Substitutions in a minibinder against an ArnR1-like winged helix-turn-helix protein

The binder covered a largely helical surface formed by the two ends of the target chain, where a strip of aliphatic side chains ran between charged residues. The target was an ArnR1-like winged helix-turn-helix domain-containing protein from Hadesarchaea archaeon, possibly a single domain of it, and the binder was a three-helix miniprotein of 76 residues. All structures and effects on binding described here were inferred by computation, and none was observed experimentally.

Target sequence: MAVRDVIRWLGESEHAKKVFEEIGKGRIGAMELGKSLGMKWWLLRHILEELKEEGLVTEEEDGYVLTQKGEEVREILGSLEKVKEV

Starting binder sequence: MSESEREALARRKARVERAAGNIIVALARSRIDDPRLLARLAQLKRELANSDDPDVLYGAFMAAVEIFMDWMDENS

The predicted pose of the binder on its target:
């Protein structure tokens, strides 16, 4: 999926955006993510697999972290949101 | 233009300038080593520095974002 399509997906999916943003705050495991976001496991699992498939996150021993690509996408997404604030 | 409208325009301009600066800084710290892209980014940085027009500033911001996204598609 092209990066502009990834950005659109994250901008249009509140659940995907919440998962991505929470991982962006720092390393976090799937259990803590589900608890923190109040998200059903099947939805969280789906989103995590999509984020991994797009190369935005990687699963390490102690949880999920953003990749370098993930950090770059996070910067773009945040900047686009700032210019759209009314 | 009313004072409220002038303040709103100034806030929008400041948001665009800050966002554009952040993207350009992020690109300068990225893995980009293509001299043509770096030259284009330098041009956009000069446009941001030399204009008070929000539409010109927004155009420069979006151009920088598009350069970043295209580069990521080729290098990720």
């Amino acid at each position: 999926m092209a990066v502009r399509d990834v950005i659109r997906w994250l901008g249009e999916s509140e659940h995907a955006k919440k998962v991505f943003e929470e991982i962006g705050k720092g390393r976090i495991g799937a259990m803590e993510l589900g608890k923190s976001l109040g998200m059903k496991w099947w939805l969280l699992r789906h989103i995590l697999e999509e984020l991994k498939e797009e190369g935005l996150v990687t699963e390490e021993e102690d949880g999920y972290v953003l990749t370098q690509k993930g950090e770059e996408v996070r910067e773009i997404l945040g900047s686009l949101e700032k210019v759209k604030e009314v | 233009m009313s004072e409220s409208e002038r303040e709103a325009l100034a806030r929008r301009k400041a948001r665009v300038e800050r966002a554009a600066g952040n993207i350009i800084v992020a690109l300068a710290r990225s893995r980009i080593d293509d001299p043509r892209l770096l030259a284009r980014l330098a041009q956009l940085k000069r446009e941001l520095a030399n204009s008070d027009d929000p539409d010109v500033l927004y155009g420069a911001f979006m151009a920088a974002v598009e350069i970043f996204m295209d580069w990521m598609d080729e290098n990720s």

In the starting model, binder helix 3 lay along target V3, I76, L80 and V83 and formed a salt bridge to target R4, while helix 1 met target E75, I76, S79 and E85. A script chose the substitutions, and each trial was made from and compared with the best design so far, termed the parent.

1. Together, I24M and A63S were predicted to improve binding, and both were carried forward. Neither position, in helices 1 and 3 respectively, had a stable contact with the target before or after, and the one change at the interface was that binder S76 drew back from target K69. The contacts did not explain the gain, which could not be assigned to either substitution.

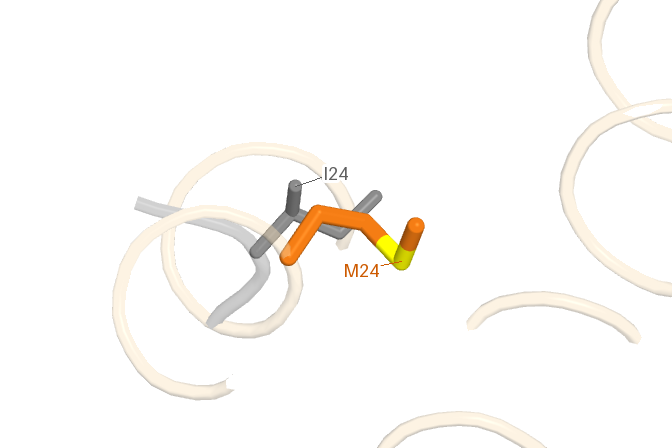
Binder substitution I24M, with the old side chain in gray and the new in orange; target residues, blue in these close-ups, are here too distant to be drawn. Here and below, any dashes link polar atoms that lie close in one sampled model; the text follows the consensus of the predictions, so the two can differ.

2. With F61W in helix 3 and S76Q at its C-terminus, the binder was predicted to bind far more weakly. In the parent, F61 rested against target S79, L80 and V83, whereas S76 only grazed target K69. The variant could not be placed reliably on the target, so its contacts were unknown. The larger indole may have overfilled the space occupied by phenylalanine, although a contribution from S76Q could not be excluded.

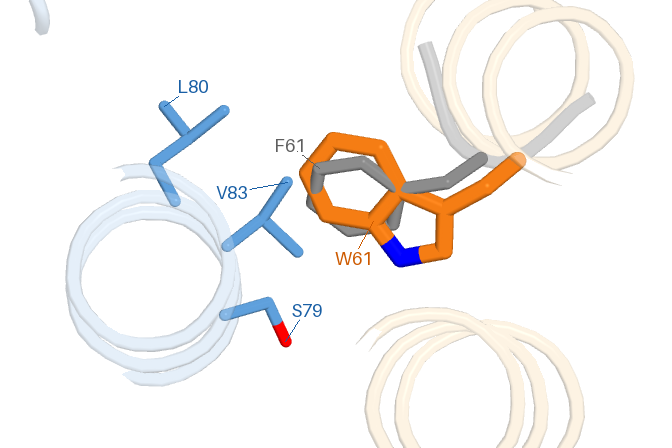
Binder substitution F61W with target S79, L80 and V83.

3. M72Y, late in helix 3, was predicted to impair binding severely. The methionine had lain against target V3 and E72, bridging the two ends of the target chain, and no dependable model of the complex emerged with tyrosine. A flexible, unbranched side chain can bend to follow a narrow gap, which a rigid ring with a polar tip probably could not do here.

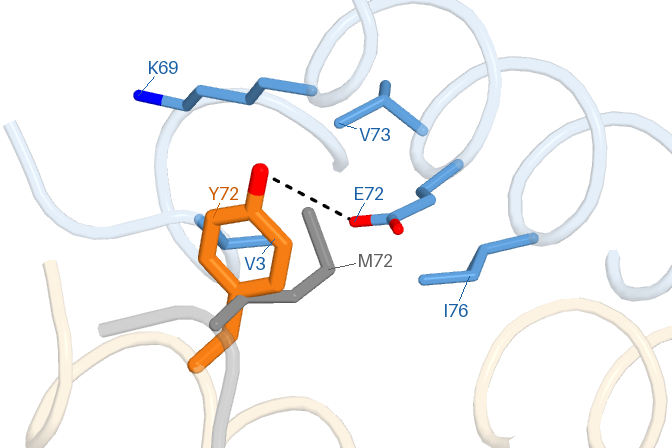
Binder substitution M72Y with target V3, K69, E72, V73 and I76.

4. The single substitution F61I gave a design predicted to bind much more weakly. The ring that had covered target S79, L80 and V83 was gone, and the binding mode became uncertain. Isoleucine is also nonpolar, but it is shorter and branched close to the backbone. The result suggested that hydrophobicity alone was insufficient, and that the site depended on the reach and flat shape of phenylalanine.

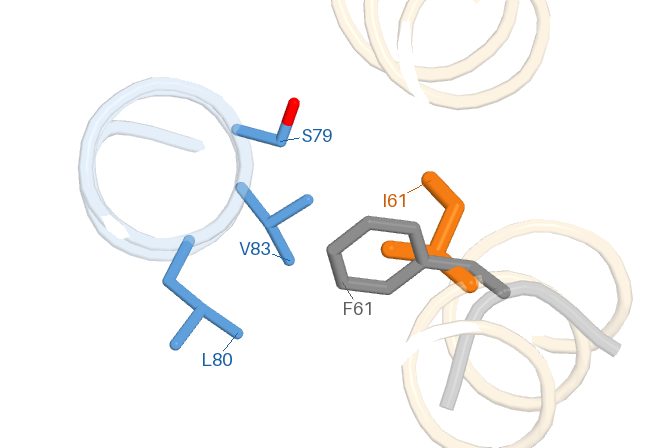
Binder substitution F61I beside target S79, L80 and V83.

5. Y58P, early in helix 3, was predicted to impair binding greatly. The tyrosine had leaned on target V83, while the proline variant yielded no trustworthy arrangement of the two chains. Proline lacks both the aromatic surface and the backbone amide hydrogen used in helical hydrogen bonding. The loss could therefore have reflected the missing contact, distortion of the main binding helix, or both.

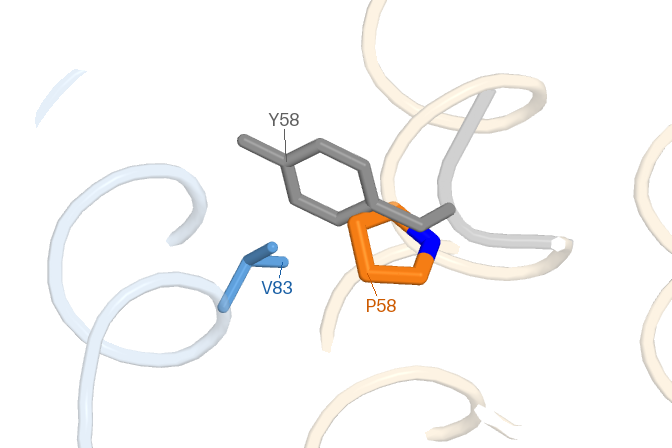
Binder substitution Y58P with target V83.

6. When A19Q in helix 1 was combined with M69S in helix 3, the design was predicted to bind far more weakly. A19 had only brushed target S79 and V83, but M69 had packed against target V3 and R4. The new side chains could not be located with confidence. Exchanging a long nonpolar side chain for a small polar one seemed the likelier cause, though the two substitutions were not separated.

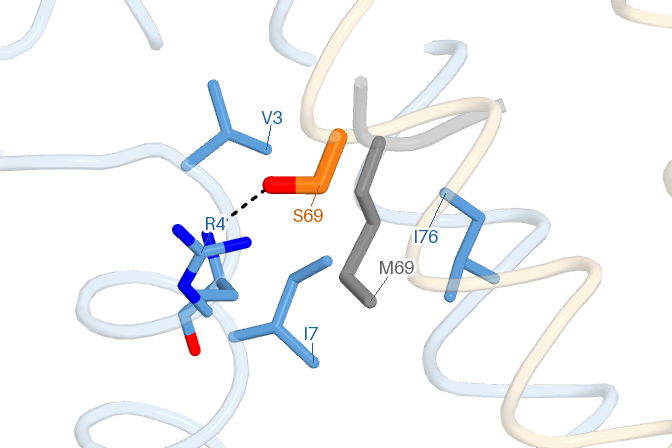
Binder substitution M69S with target V3, R4, I7 and I76.

7. The pair R15F and F61M was predicted to impair binding sharply. In helix 1 of the parent, R15 donated a hydrogen bond to the backbone of target E85 and lay against E85 and V86, while F61 covered target S79, L80 and V83. No reliable complex was obtained for the variant. Loss of the ring at position 61 was a plausible cause, in keeping with F61I, but the share due to R15F remained unknown.

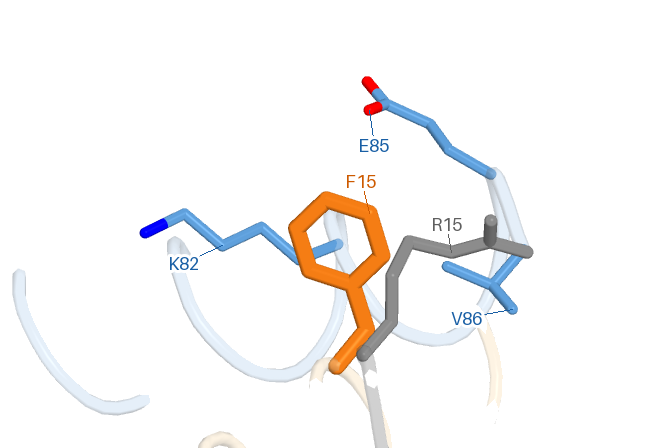
Binder substitution R15F with target K82, E85 and V86.

8. A design carrying D73E, at the end of helix 3, was predicted to bind more weakly. Like the aspartate, the glutamate contacted target A2 and V3 and hydrogen-bonded to the V3 backbone, and binder E66 gained a salt bridge to target R4. These contacts did not account for the loss. One possibility was that the shorter side chain made the same hydrogen bond with less strain or less loss of freedom.

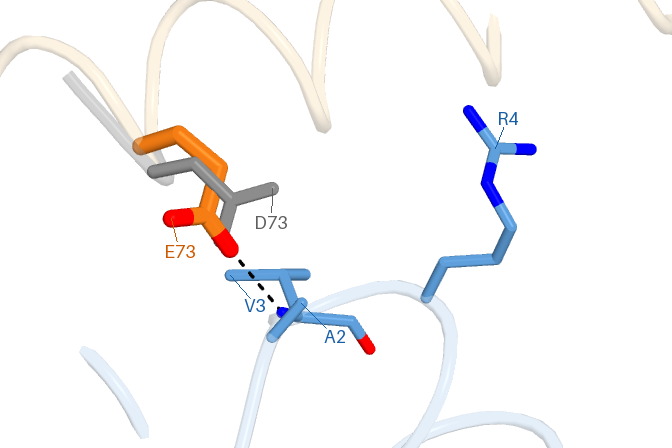
Binder substitution D73E with target A2, V3 and R4.

9. F68Y in helix 3 left predicted binding essentially unchanged, and the parent was retained. Either ring sat against target E72 and I76. Tyrosine preserves the flat surface of phenylalanine, and its hydroxyl was presumably tolerated near the charged edge of the site without adding a useful interaction.

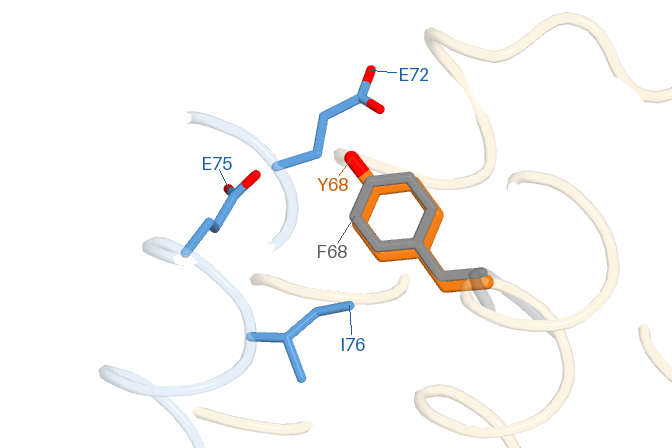
Binder substitution F68Y with target E72, E75 and I76.

10. Introducing M69Y and M72V together was predicted to impair binding severely. The two methionines, a turn apart on helix 3, had shared target V3, with M69 also reaching target R4 and M72 reaching target E72. The variant had no well-defined position on the target. A bulky ring and a short branched side chain probably could not reproduce this pliable packing, although either alone might have been responsible.

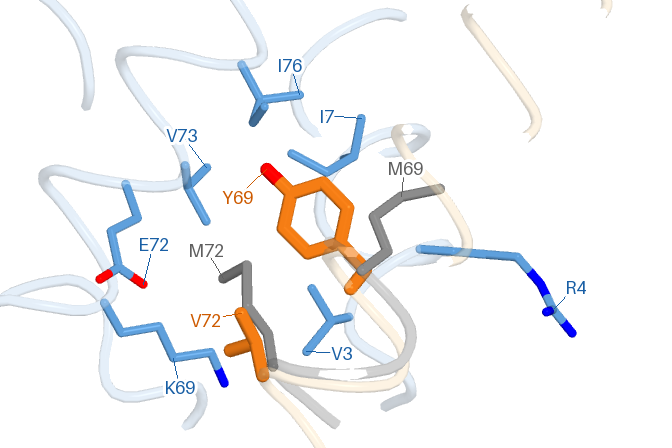
Binder substitutions M69Y and M72V with target V3, R4, I7, K69, E72, V73 and I76.

11. With I23F in helix 1, the binder was predicted to bind more weakly. The isoleucine had packed against target S79, which the phenylalanine scarcely reached despite its greater size. Binder A26 gained a contact with target E75, but binder F61 lost its contact with target L80. The ring may have shifted the way the helices sat on the target, at the expense of the central nonpolar packing.

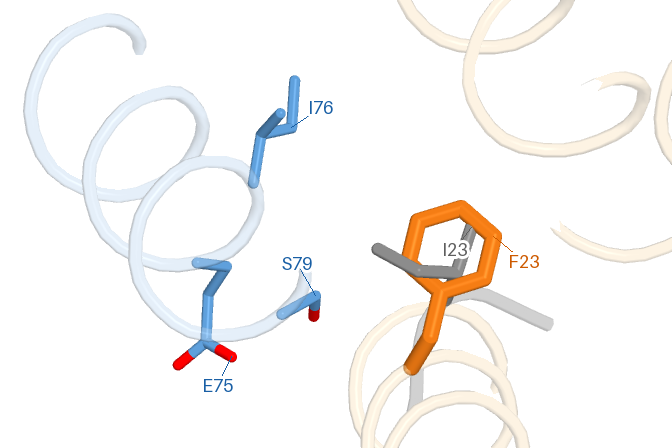
Binder substitution I23F with target E75, I76 and S79.

12. R15V was predicted to improve binding, and this design became the parent. The valine gave up the arginine's hydrogen bond and packing with target E85, kept the contact with target V86 and added one with target K82. Elsewhere, binder R12, V16 and S76 came to rest against target V86, V83 and K69, respectively. A compact nonpolar residue may have let helix 1 settle closer to the target's C-terminal valines, outweighing a hydrogen bond made by a long, mobile side chain.

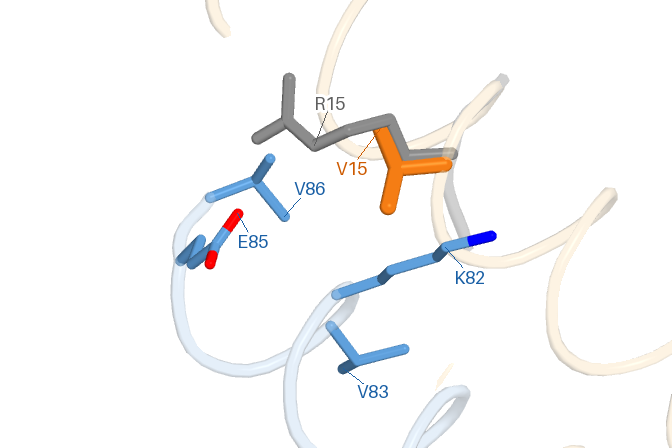
Binder substitution R15V with target K82, V83, E85 and V86.

13. The combination of A19V and F61Y produced a design predicted to bind much more weakly. Both parent residues touched target S79, and F61 also met target L80 and V83; the variant's contacts could not be established. The tyrosine hydroxyl may have been forced into nonpolar surroundings, or the branched valine may have crowded the same region. The first reading agreed with the other losses involving position 61, but was not tested alone.

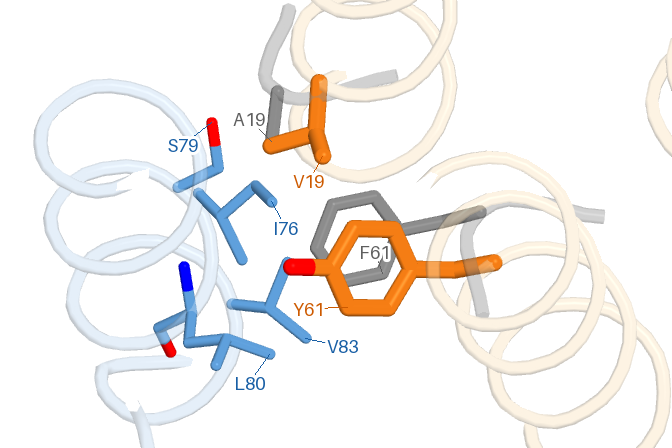
Binder substitutions F61Y and A19V with target I76, S79, L80 and V83.

14. With L9R and A19E, both in helix 1, the design was predicted to bind more tightly, and both were kept. Position 9 had no lasting target contact with either residue. Whereas A19 had packed only against target S79, E19 hydrogen-bonded to that serine and lay along target S79, K82 and V83. Binder R29 also gained a salt bridge to target E75, while binder V15 and S76 lost their contacts with target K82 and K69. Glutamate plausibly suited the site by offering methylene groups for packing and a carboxylate near a hydroxyl and a lysine, although its effect was not isolated from that of L9R.

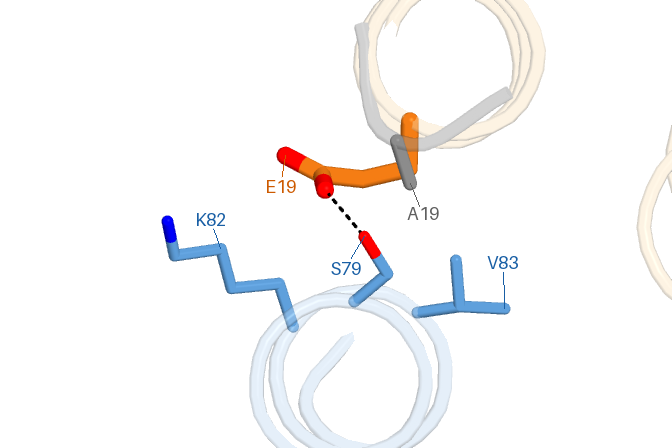
Binder substitution A19E with target S79, K82 and V83.

15. A8R and E17F together made no appreciable difference to predicted binding and were not adopted. Neither helix 1 position engaged the target steadily in the parent or the variant. Their location outside the interface probably explained why a considerable change in charge and size was tolerated.

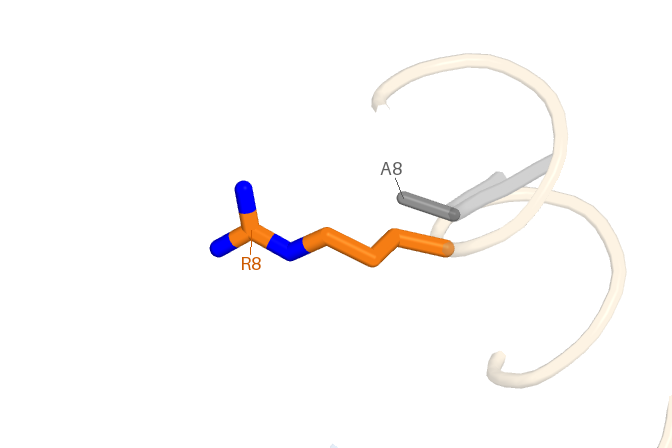
Binder substitution A8R, with no target residue near enough to be drawn.

16. Pairing E17F with A42S, in helix 2, gave a design predicted to bind about as tightly as the parent, which remained in place. Old and new side chains alike made no persistent contact with the target. Taken with the preceding trial, this suggested that phenylalanine at binder position 17 was close to neutral.

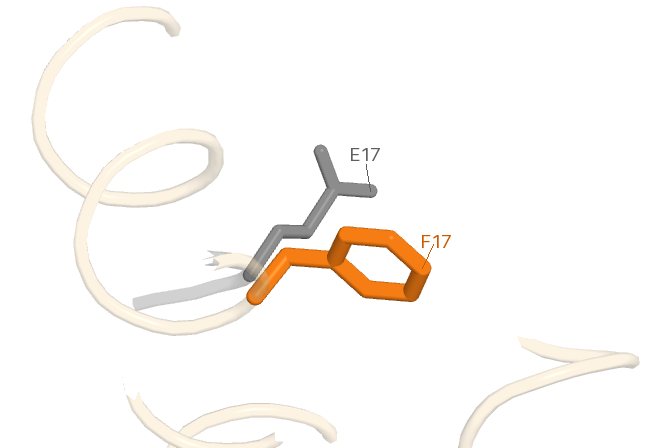
Binder substitution E17F, with no target residue close enough to appear.

17. S4R and A20V, both in helix 1, were predicted to impair binding. Neither position held a steady target contact before or after, yet binder I23 lost its packing against target I76 and S79, and binder Y58 parted from target V83. Binder S30 gained a hydrogen bond to target E72. The effect appeared indirect: a bulkier residue one turn from I23 may have disturbed the packing of the helices, though S4R could also have contributed.

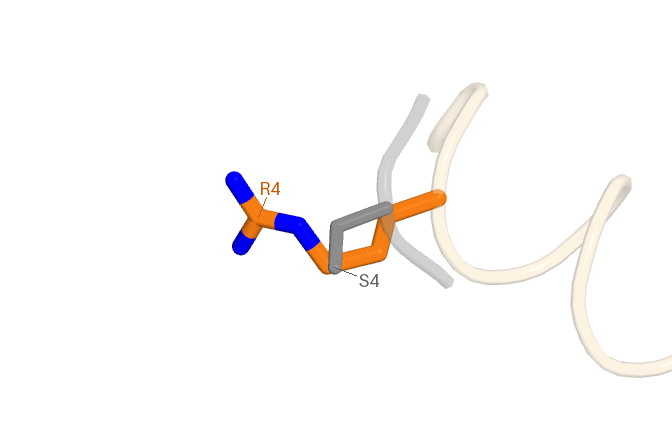
Binder substitution S4R, with no target residue near enough to be shown.

The best design overall was that of trial 14. It carried L9R, R15V, A19E, I24M and A63S, had a confidently modelled interface, and was predicted to bind far more tightly than the starting design.

Final binder sequence: MSESEREARARRKAVVEREAGNIMVALARSRIDDPRLLARLAQLKRELANSDDPDVLYGAFMSAVEIFMDWMDENS

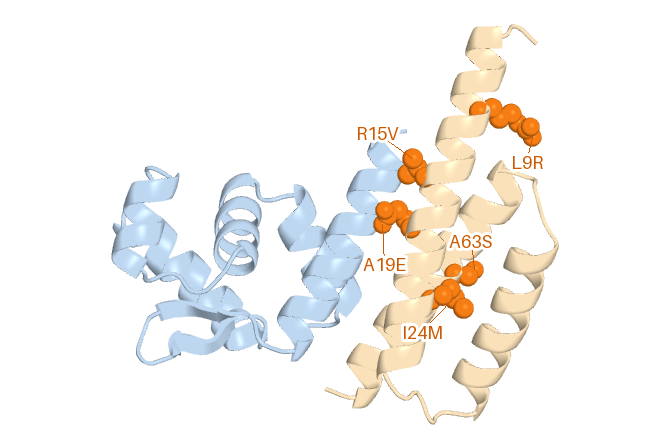
The final complex, with the target in pale blue, the binder in pale orange and the side chains that differ from the start as orange spheres.

Overall, the predictions favored preserving the binding face of helix 3. They favored phenylalanine at binder position 61, against target S79, L80 and V83, since every design that replaced it was predicted to bind far more weakly, although only F61I was tested alone. They also supported flexible methionines at 69 and 72 around target V3, tyrosine at 58, and either phenylalanine or tyrosine at 68 over target I76. At the target's N-terminus, aspartate was preferred to glutamate at binder position 73, and binder D70, which was never varied, supplied a salt bridge to target R4.

Helix 1 offered more room for change. There the predictions favored a compact valine at 15 near target V86, isoleucine over phenylalanine at 23 and, in combination with L9R, a glutamate at 19 able to hydrogen-bond to target S79. They argued against proline at 58, tyrosine at 72 and, less certainly because the evidence came from pairs, serine or tyrosine at 69 and valine at 19, 20 or 72. An added polar contact did not by itself signal tighter predicted binding, and the favored designs were those that refined helix 1 while keeping the nonpolar packing of helix 3 intact.